A tyrosine on a β-strand marked the middle of this binding site, with an aspartate beside it and a helix bearing acidic side chains nearby. The target was an endonuclease from an unclassified Caudoviricetes virus, possibly a single domain of it, and the binder was a 63-residue miniprotein.

Target sequence: MKNTILGLDMSTLSSGYSVFNCKKKLVDYGVWKQDKKVLWRDRCINMGNELSKLIDVCSPSLIYCEDTILNGELGGNVQTIKMLSVLQGIVLGVSNVHGVEIEFLMPSAWRRDLGVYDGTREGTKRPMMKYKTIQVVNQIYGLDLFYNLNIPKSVKNQDDIGDAIGIVHSQLFPVENITKQKGMGRKAKTK

Starting binder sequence: MREYIFRDRDGDLWILRWRLNPDDGKWRVSIYRESPSGSTFSEYNRLSRRAFRKLFRYLERQA

The two are predicted to dock like this:
Amino acid sequence: MKNTILGLDMSTLSSGYSVFNCKKKLVDYGVWKQDKKVLWRDRCINMGNELSKLIDVCSPSLIYCEDTILNGELGGNVQTIKMLSVLQGIVLGVSNVHGVEIEFLMPSAWRRDLGVYDGTREGTKRPMMKYKTIQVVNQIYGLDLFYNLNIPKSVKNQDDIGDAIGIVHSQLFPVENITKQKGMGRKAKTK
Amino acid sequence: MREYIFRDRDGDLWILRWRLNPDDGKWRVSIYRESPSGSTFSEYNRLSRRAFRKLFRYLERQA
Repeated sequence: MKNTILGLDMSTLSSGYSVFNCKKKLVDYGVWKQDKKVLWRDRCINMGNELSKLIDVCSPSLIYCEDTILNGELGGNVQTIKMLSVLQGIVLGVSNVHGVEIEFLMPSAWRRDLGVYDGTREGTKRPMMKYKTIQVVNQIYGLDLFYNLNIPKSVKNQDDIGDAIGIVHSQLFPVENITKQKGMGRKAKTK
Repeated sequence: MREYIFRDRDGDLWILRWRLNPDDGKWRVSIYRESPSGSTFSEYNRLSRRAFRKLFRYLERQA
């Protein structure tokens, strides 16, 4: 494979990836998991090594990776933010060493581009966003990814894979954002 | 299902499992590694034959 596009939902304990080909078709996906006994810096290194191997086998031209944000969704935990920031730095470094372009995406932006917001406050809760993302991904790509909305932390949940696929899909086939496009003059003002 | 079990130079246990999915002709591969510091698990669900051979060659260098 060459000129593929990678999607990454990176964390220190469980990361998801997706691979799309140059014809915008989903061609692979998977998950990388670390035992919590593994020291967190080593978990970051291991995830970087998994990414480096994936880049070698699929020769991507572009990576979309979810950005780390400082908001209440992470619970404000300084240690968690530190670990994810180090991991994001490793992801950036690995992409640079391989000469692969990478874009970091805000969670709210790519989920909006995916079209999973229903306009309610409950619909903005993290478990609901992951659930709706898996629903869309399963429907579009004919997958059977599992997510139990009543047990958001279940080890059986495949939201890492769902998010990794949704990230790339949102960039390749974004739903129309009426507010954004209206402000950019698609209807009357510019372009 | 095929399986390959080995210990690397550091004594860490590796369990590789792979299967060709007859429905799409793609390879599913799982890689388990265990060391005194803990374990790791990696899963690839739809590798092409070329990607599978590249991954397997990479893993052979660990033995």

All structures and outcomes here were computed, with the effect of each change inferred from prediction rather than measurement.

In the starting model, the binder's fourth strand paired with a target strand, with binder Phe41, Glu43 and Asn45 making backbone hydrogen bonds to target Lys33, Val31 and Tyr29. The binder's helix rested against target Lys53 and Val57. This design was the first running best.

The first step changed Ser37 to Arg, Thr40 to Val and Ala51 to Ile, and according to the prediction the binder held the target far better. In the loop before the fourth strand, Ser37 had made a backbone hydrogen bond with target Val38. Arg37 instead formed a salt bridge with target Asp42, packed against that residue and Ile45, and bonded through backbone to Asn46. On the strand, Val40 kept threonine's contact with target Gln34 and added Asn46 and Glu50, while Ile51 in the helix only brushed target Val57 and Cys58. The new charge pairing and packing probably outweighed the hydrogen bonds lost by binder Ser39 and Tyr44. All three changes were carried forward, their separate contributions unknown.

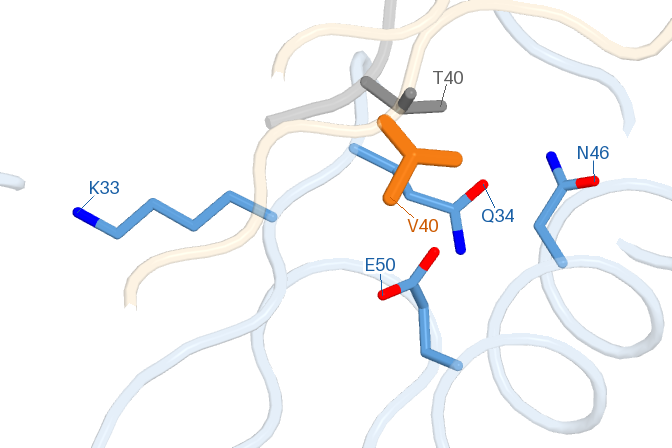
Thr40 to Val beside target Lys33, Gln34, Asn46 and Glu50, with the old side chain gray, the new one orange and target residues blue. Only one of the repeated predictions is pictured each time, with dashes for its possible hydrogen bonds; the text goes by what most predictions agree on, which may be fewer bonds.

With Tyr44 changed to Thr and Tyr58 to Lys, the binder was expected to bind much worse than the running best. On the fourth strand, Tyr44 had packed against target Tyr17, which the short threonine scarcely reached. In the helix, Tyr58 had lain against target Lys53, whereas lysine found no stable partner. The binder shifted, and new salt bridges from its Asp8 and Asp10 to target Lys53 apparently did not make up for the lost aromatic packing. Neither change was kept.

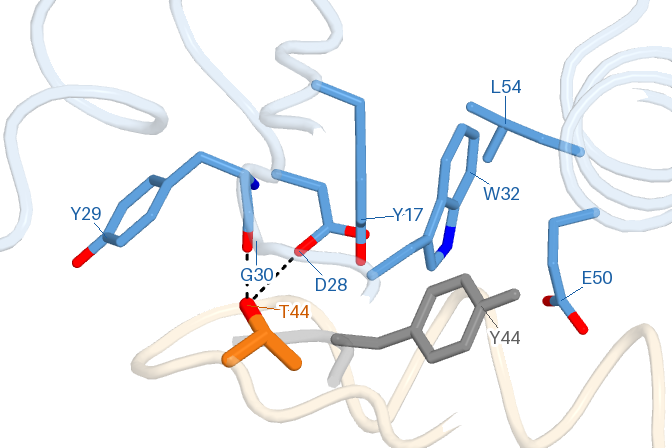
Tyr44 to Thr, with target Tyr17, Tyr29, Gly30 and neighboring residues.

Changing Leu47 to Ile gave a computed outcome that was strongly negative for binding. Both isomers packed on target Asp28 from the loop after the fourth strand, but binder Asn45 lost hydrogen bonds to target Asp28 and Tyr29. Isoleucine branches next to the backbone, which may have disturbed the adjoining strand pairing. Leucine stayed.

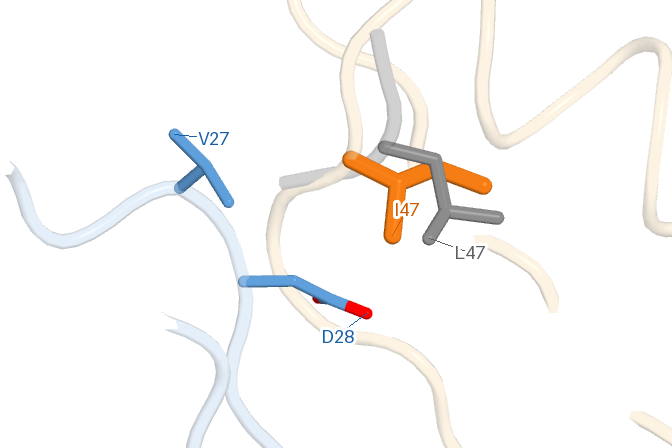
Leu47 to Ile beside target Val27 and Asp28.

The next step, Arg37 to Gly, was predicted to make the binder far worse at holding the target. The model could no longer place the binder with confidence. Glycine offers neither a charge for target Asp42 nor a chain to lay against Ile45, and it may also have loosened the loop. This single change pointed to the arginine as an anchor, and it was retained.

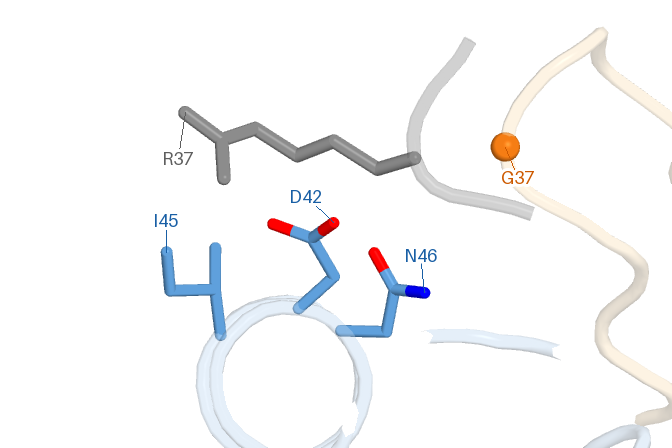
Arg37 to Gly, with target Asp42, Ile45 and Asn46.

With Ser39 changed to Tyr and Leu47 to Val, modelled binding was much poorer. Tyr39, on the fourth strand, packed against target Gln34 and Asp35, which serine had only grazed, but Val47 largely lost leucine's contact with target Asp28. Valine shares isoleucine's early branch, so position 47 was a reasonable suspect, although the tyrosine could not be cleared. Both were discarded.

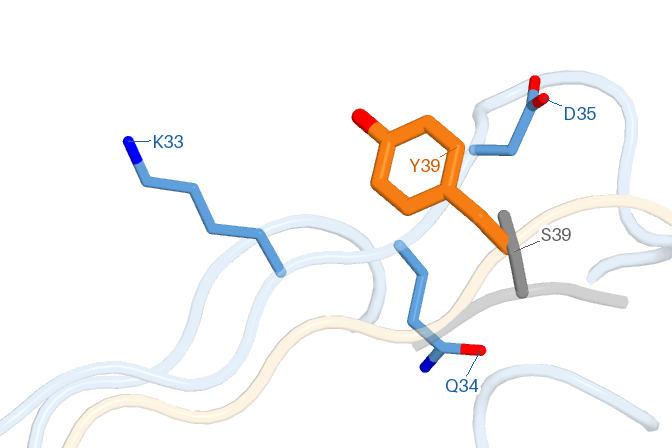
Ser39 to Tyr beside target Lys33, Gln34 and Asp35.

A step combining Arg37 to Asn, Tyr44 to Phe and Leu55 to Tyr was computed to be strongly unfavorable. No reliable pose emerged. Asparagine could not replace the salt bridge to target Asp42, which may have been reason enough. Phe44 lacked the hydroxyl of the ring that had met target Tyr17, and Tyr55 put a bulkier group where the helix had packed on target Val57. Their effects could not be separated, and the running best stood.

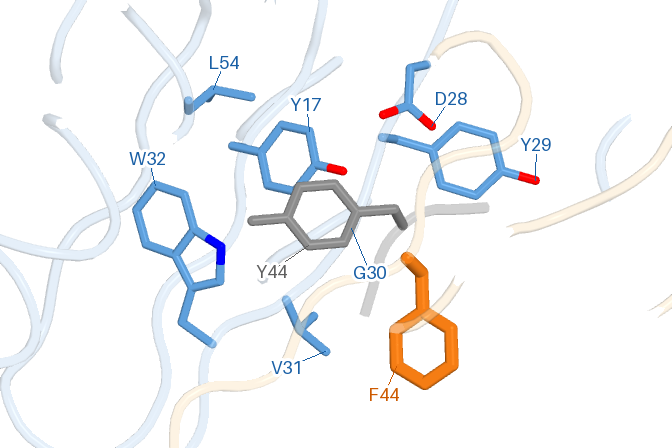
Tyr44 to Phe, with the variant laid onto the earlier design's pose, near target Tyr17, Tyr29 and Trp32.

Changing Val40 to Ser, Ser42 to Ala and Asn45 to Trp, all on the fourth strand, left a far weaker predicted hold on the target. The binder's position was again uncertain. Serine offered less surface than Val40 for packing, and alanine lacked the hydroxyl with which Ser42 had bonded to target Glu50. Tryptophan replaced a small amide that had bonded to the backbone of target Tyr29. Any of these could have mattered, and none was kept.

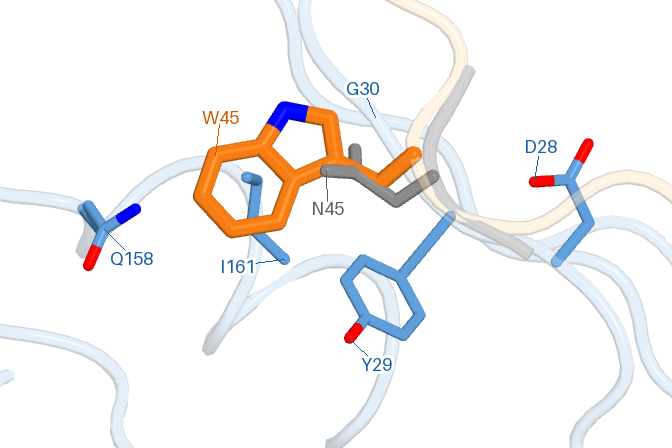
Asn45 to Trp, with target Asp28, Tyr29, Gly30, Gln158 and Ile161.

With Tyr44 changed to Val and Ile51 to Leu, the binder was expected to bind much worse. There was no trustworthy pose to inspect. Ile51 had only lightly touched target Val57 and Cys58, so removing the ring that packed on target Tyr17 seemed the likelier cause, though it was not tested alone. The pair was dropped.

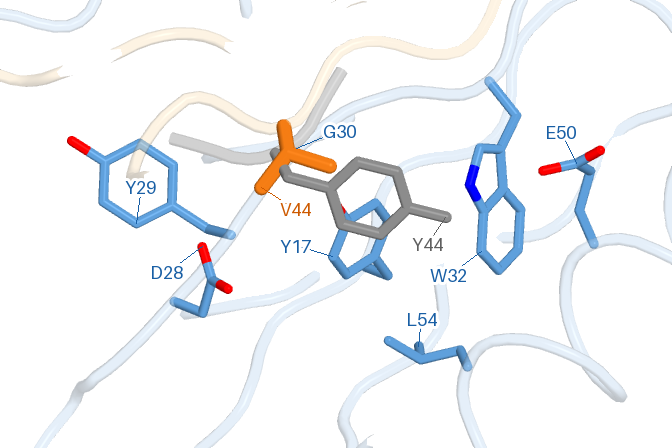
Tyr44 to Val, with target Tyr17, Tyr29, Trp32 and their neighbors.

For Arg37 to Ile, Asn45 to Tyr and Arg46 to Gly, the computed outcome was sharply negative. The model settled on no convincing arrangement. The changes removed the charge facing target Asp42, the amide bonded to target Tyr29, and an arginine at the strand's end that had packed on Tyr29 and reached the backbone of target Leu26. Glycine may also have made the strand too flexible. The running best was unchanged.

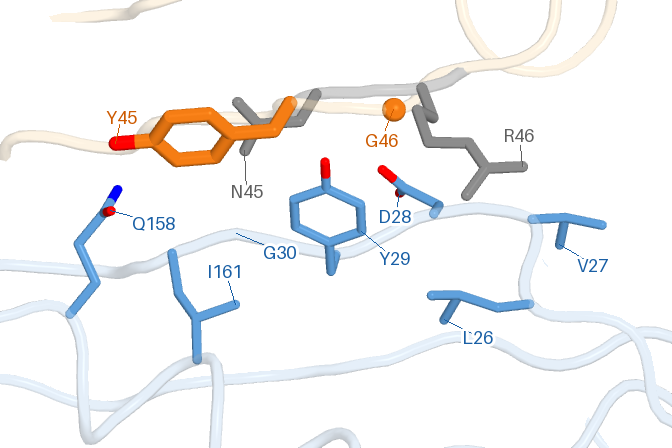
Asn45 to Tyr and Arg46 to Gly, with target Leu26 through Gly30, Gln158 and Ile161.

Changing Ser48 to Asp and Lys54 to Arg was predicted to make the binder better at holding the target. In the loop before the helix, Ser48 had lacked a lasting contact, and aspartate just touched target Val27. In the helix, Lys54 had packed on target Val57 and bonded to its backbone. Arg54 did both and added hydrogen bonds to target Ser59 and the backbone of Asp56. A guanidinium group can serve several acceptors at once, which may explain the gain, although neither change was isolated. Both entered the running best.

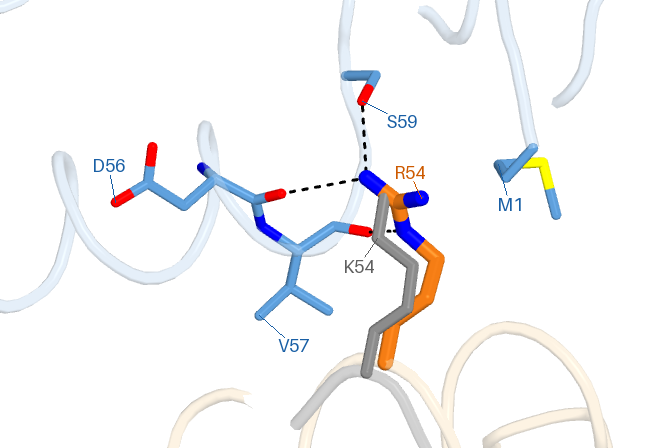
Lys54 to Arg, with target Met1, Asp56, Val57 and Ser59.

With Phe41 changed to Leu, expected binding was about the same. Both residues made the backbone hydrogen bond with target Lys33, suggesting that this strand position did not need a ring. Binder Asn45 lost its bond to the backbone of target Tyr29, with no evident cost. Phenylalanine remained.

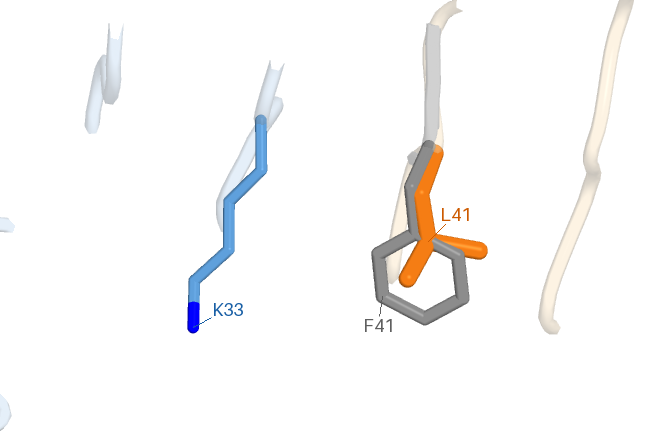
Phe41 to Leu beside target Lys33.

The step from Asp48 to Ile and Leu55 to Ile was computed to be far worse for binding. The variant could not be positioned reliably. Asp48 had only grazed target Val27, and Leu55 had packed on target Val57, so the contacts alone did not explain so large a loss. Aspartate often stabilizes the start of a helix, and isoleucine suits helices less well than leucine, so the binder's own structure may have suffered. Neither change was kept.

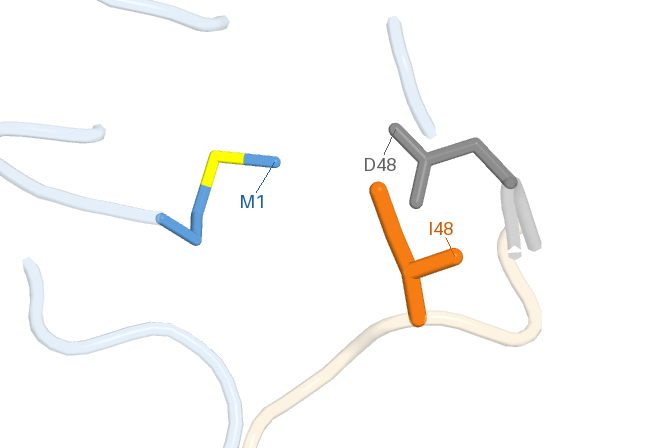
Asp48 to Ile, with the variant laid onto the earlier design's pose, near target Met1.

According to the prediction, Arg46 to Ile made the binder far better at holding the target. Arginine had packed on target Tyr29 and made a backbone hydrogen bond with Asp28, whereas isoleucine merely skimmed target Val27 and Asp28. The gains lay nearby. Binder Leu47 exchanged its packing on Asp28 for packing and a backbone hydrogen bond with Val27, and binder Lys26 bonded to Tyr29. Isoleucine, unlike glycine, favors an extended backbone and may have helped lengthen the strand pairing. It joined the running best.

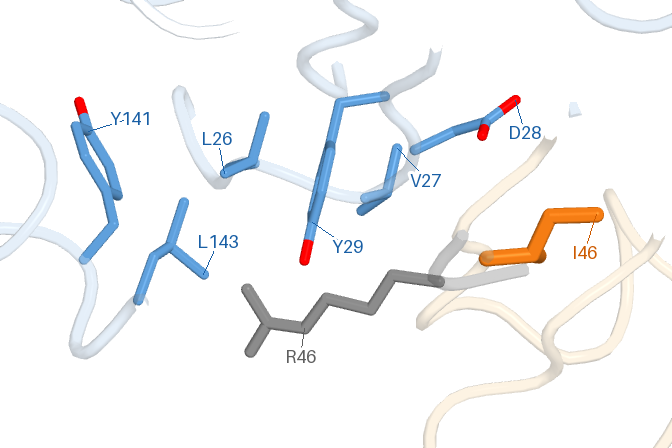
Arg46 to Ile, with target Leu26 through Tyr29, Tyr141 and Leu143.

With Asn45 changed to Met, the binder was expected to bind much worse. No dependable pose remained. Asparagine had packed on target Tyr29 and bonded to its backbone through both main chain and side chain, and methionine has no amide for that purpose. Together with the tryptophan and tyrosine variants, this suggested a need for a compact polar residue. Asn45 stayed.

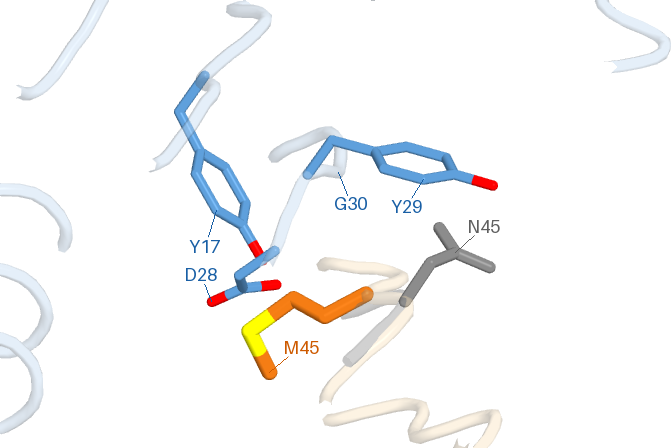
Asn45 to Met, with the variant laid onto the earlier design's pose, near target Tyr17, Asp28, Tyr29 and Gly30.

Changing Trp18 to Tyr and Arg19 to Tyr left computed binding essentially flat. These positions on the binder's second strand had no consistent contact with the target before or after, which probably explains the indifference. The changes were not carried forward.

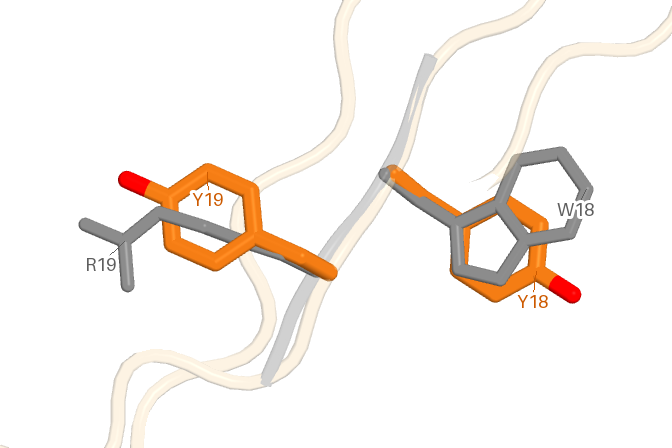
Trp18 to Tyr and Arg19 to Tyr, with no target residue close enough to be drawn.

The best design overall therefore differed from the start by Arg37, Val40, Ile46, Asp48, Ile51 and Arg54. Its modelled interface was confident, and its predicted binding was far better than that of the starting design.

Final binder sequence: MREYIFRDRDGDLWILRWRLNPDDGKWRVSIYRESPRGSVFSEYNILDRRIFRRLFRYLERQA

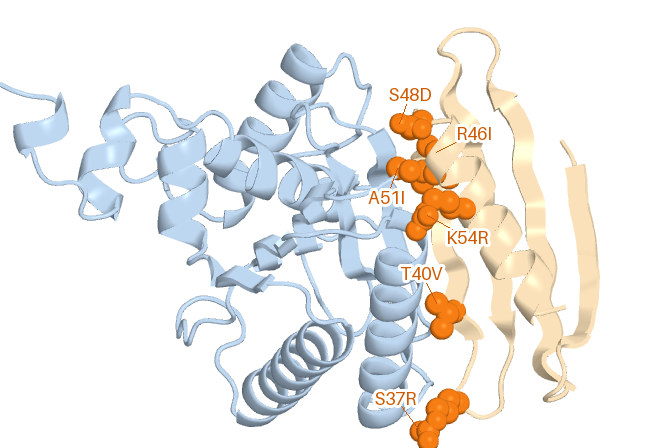
The final complex, with the target pale blue, the binder pale orange and side chains that differ from the start shown as orange spheres.

For this target, the predictions favored a binder strand paired along target Val27, Tyr29, Val31 and Lys33 and secured at both ends. At one end, they favored a long, positively charged Arg37 against target Asp42 and Ile45. At the other, they favored a small amide at binder position 45, a strand-forming isoleucine at 46 and leucine at 47. These four preferences each had support from a single change.

Combined changes gave less certain support to valine at binder position 40, a hydroxyl at 42 for target Glu50 and tyrosine at 44 against target Tyr17. The same held for Asp48 and for a helix presenting Ile51, Arg54, Leu55 and Tyr58 around target Val57. Position 41 tolerated leucine, and positions 18 and 19 tolerated tyrosine. The predictions argued against removing the arginine at 37, enlarging Asn45, placing a β-branched residue at 47 and, more tentatively, giving up the ring at 44.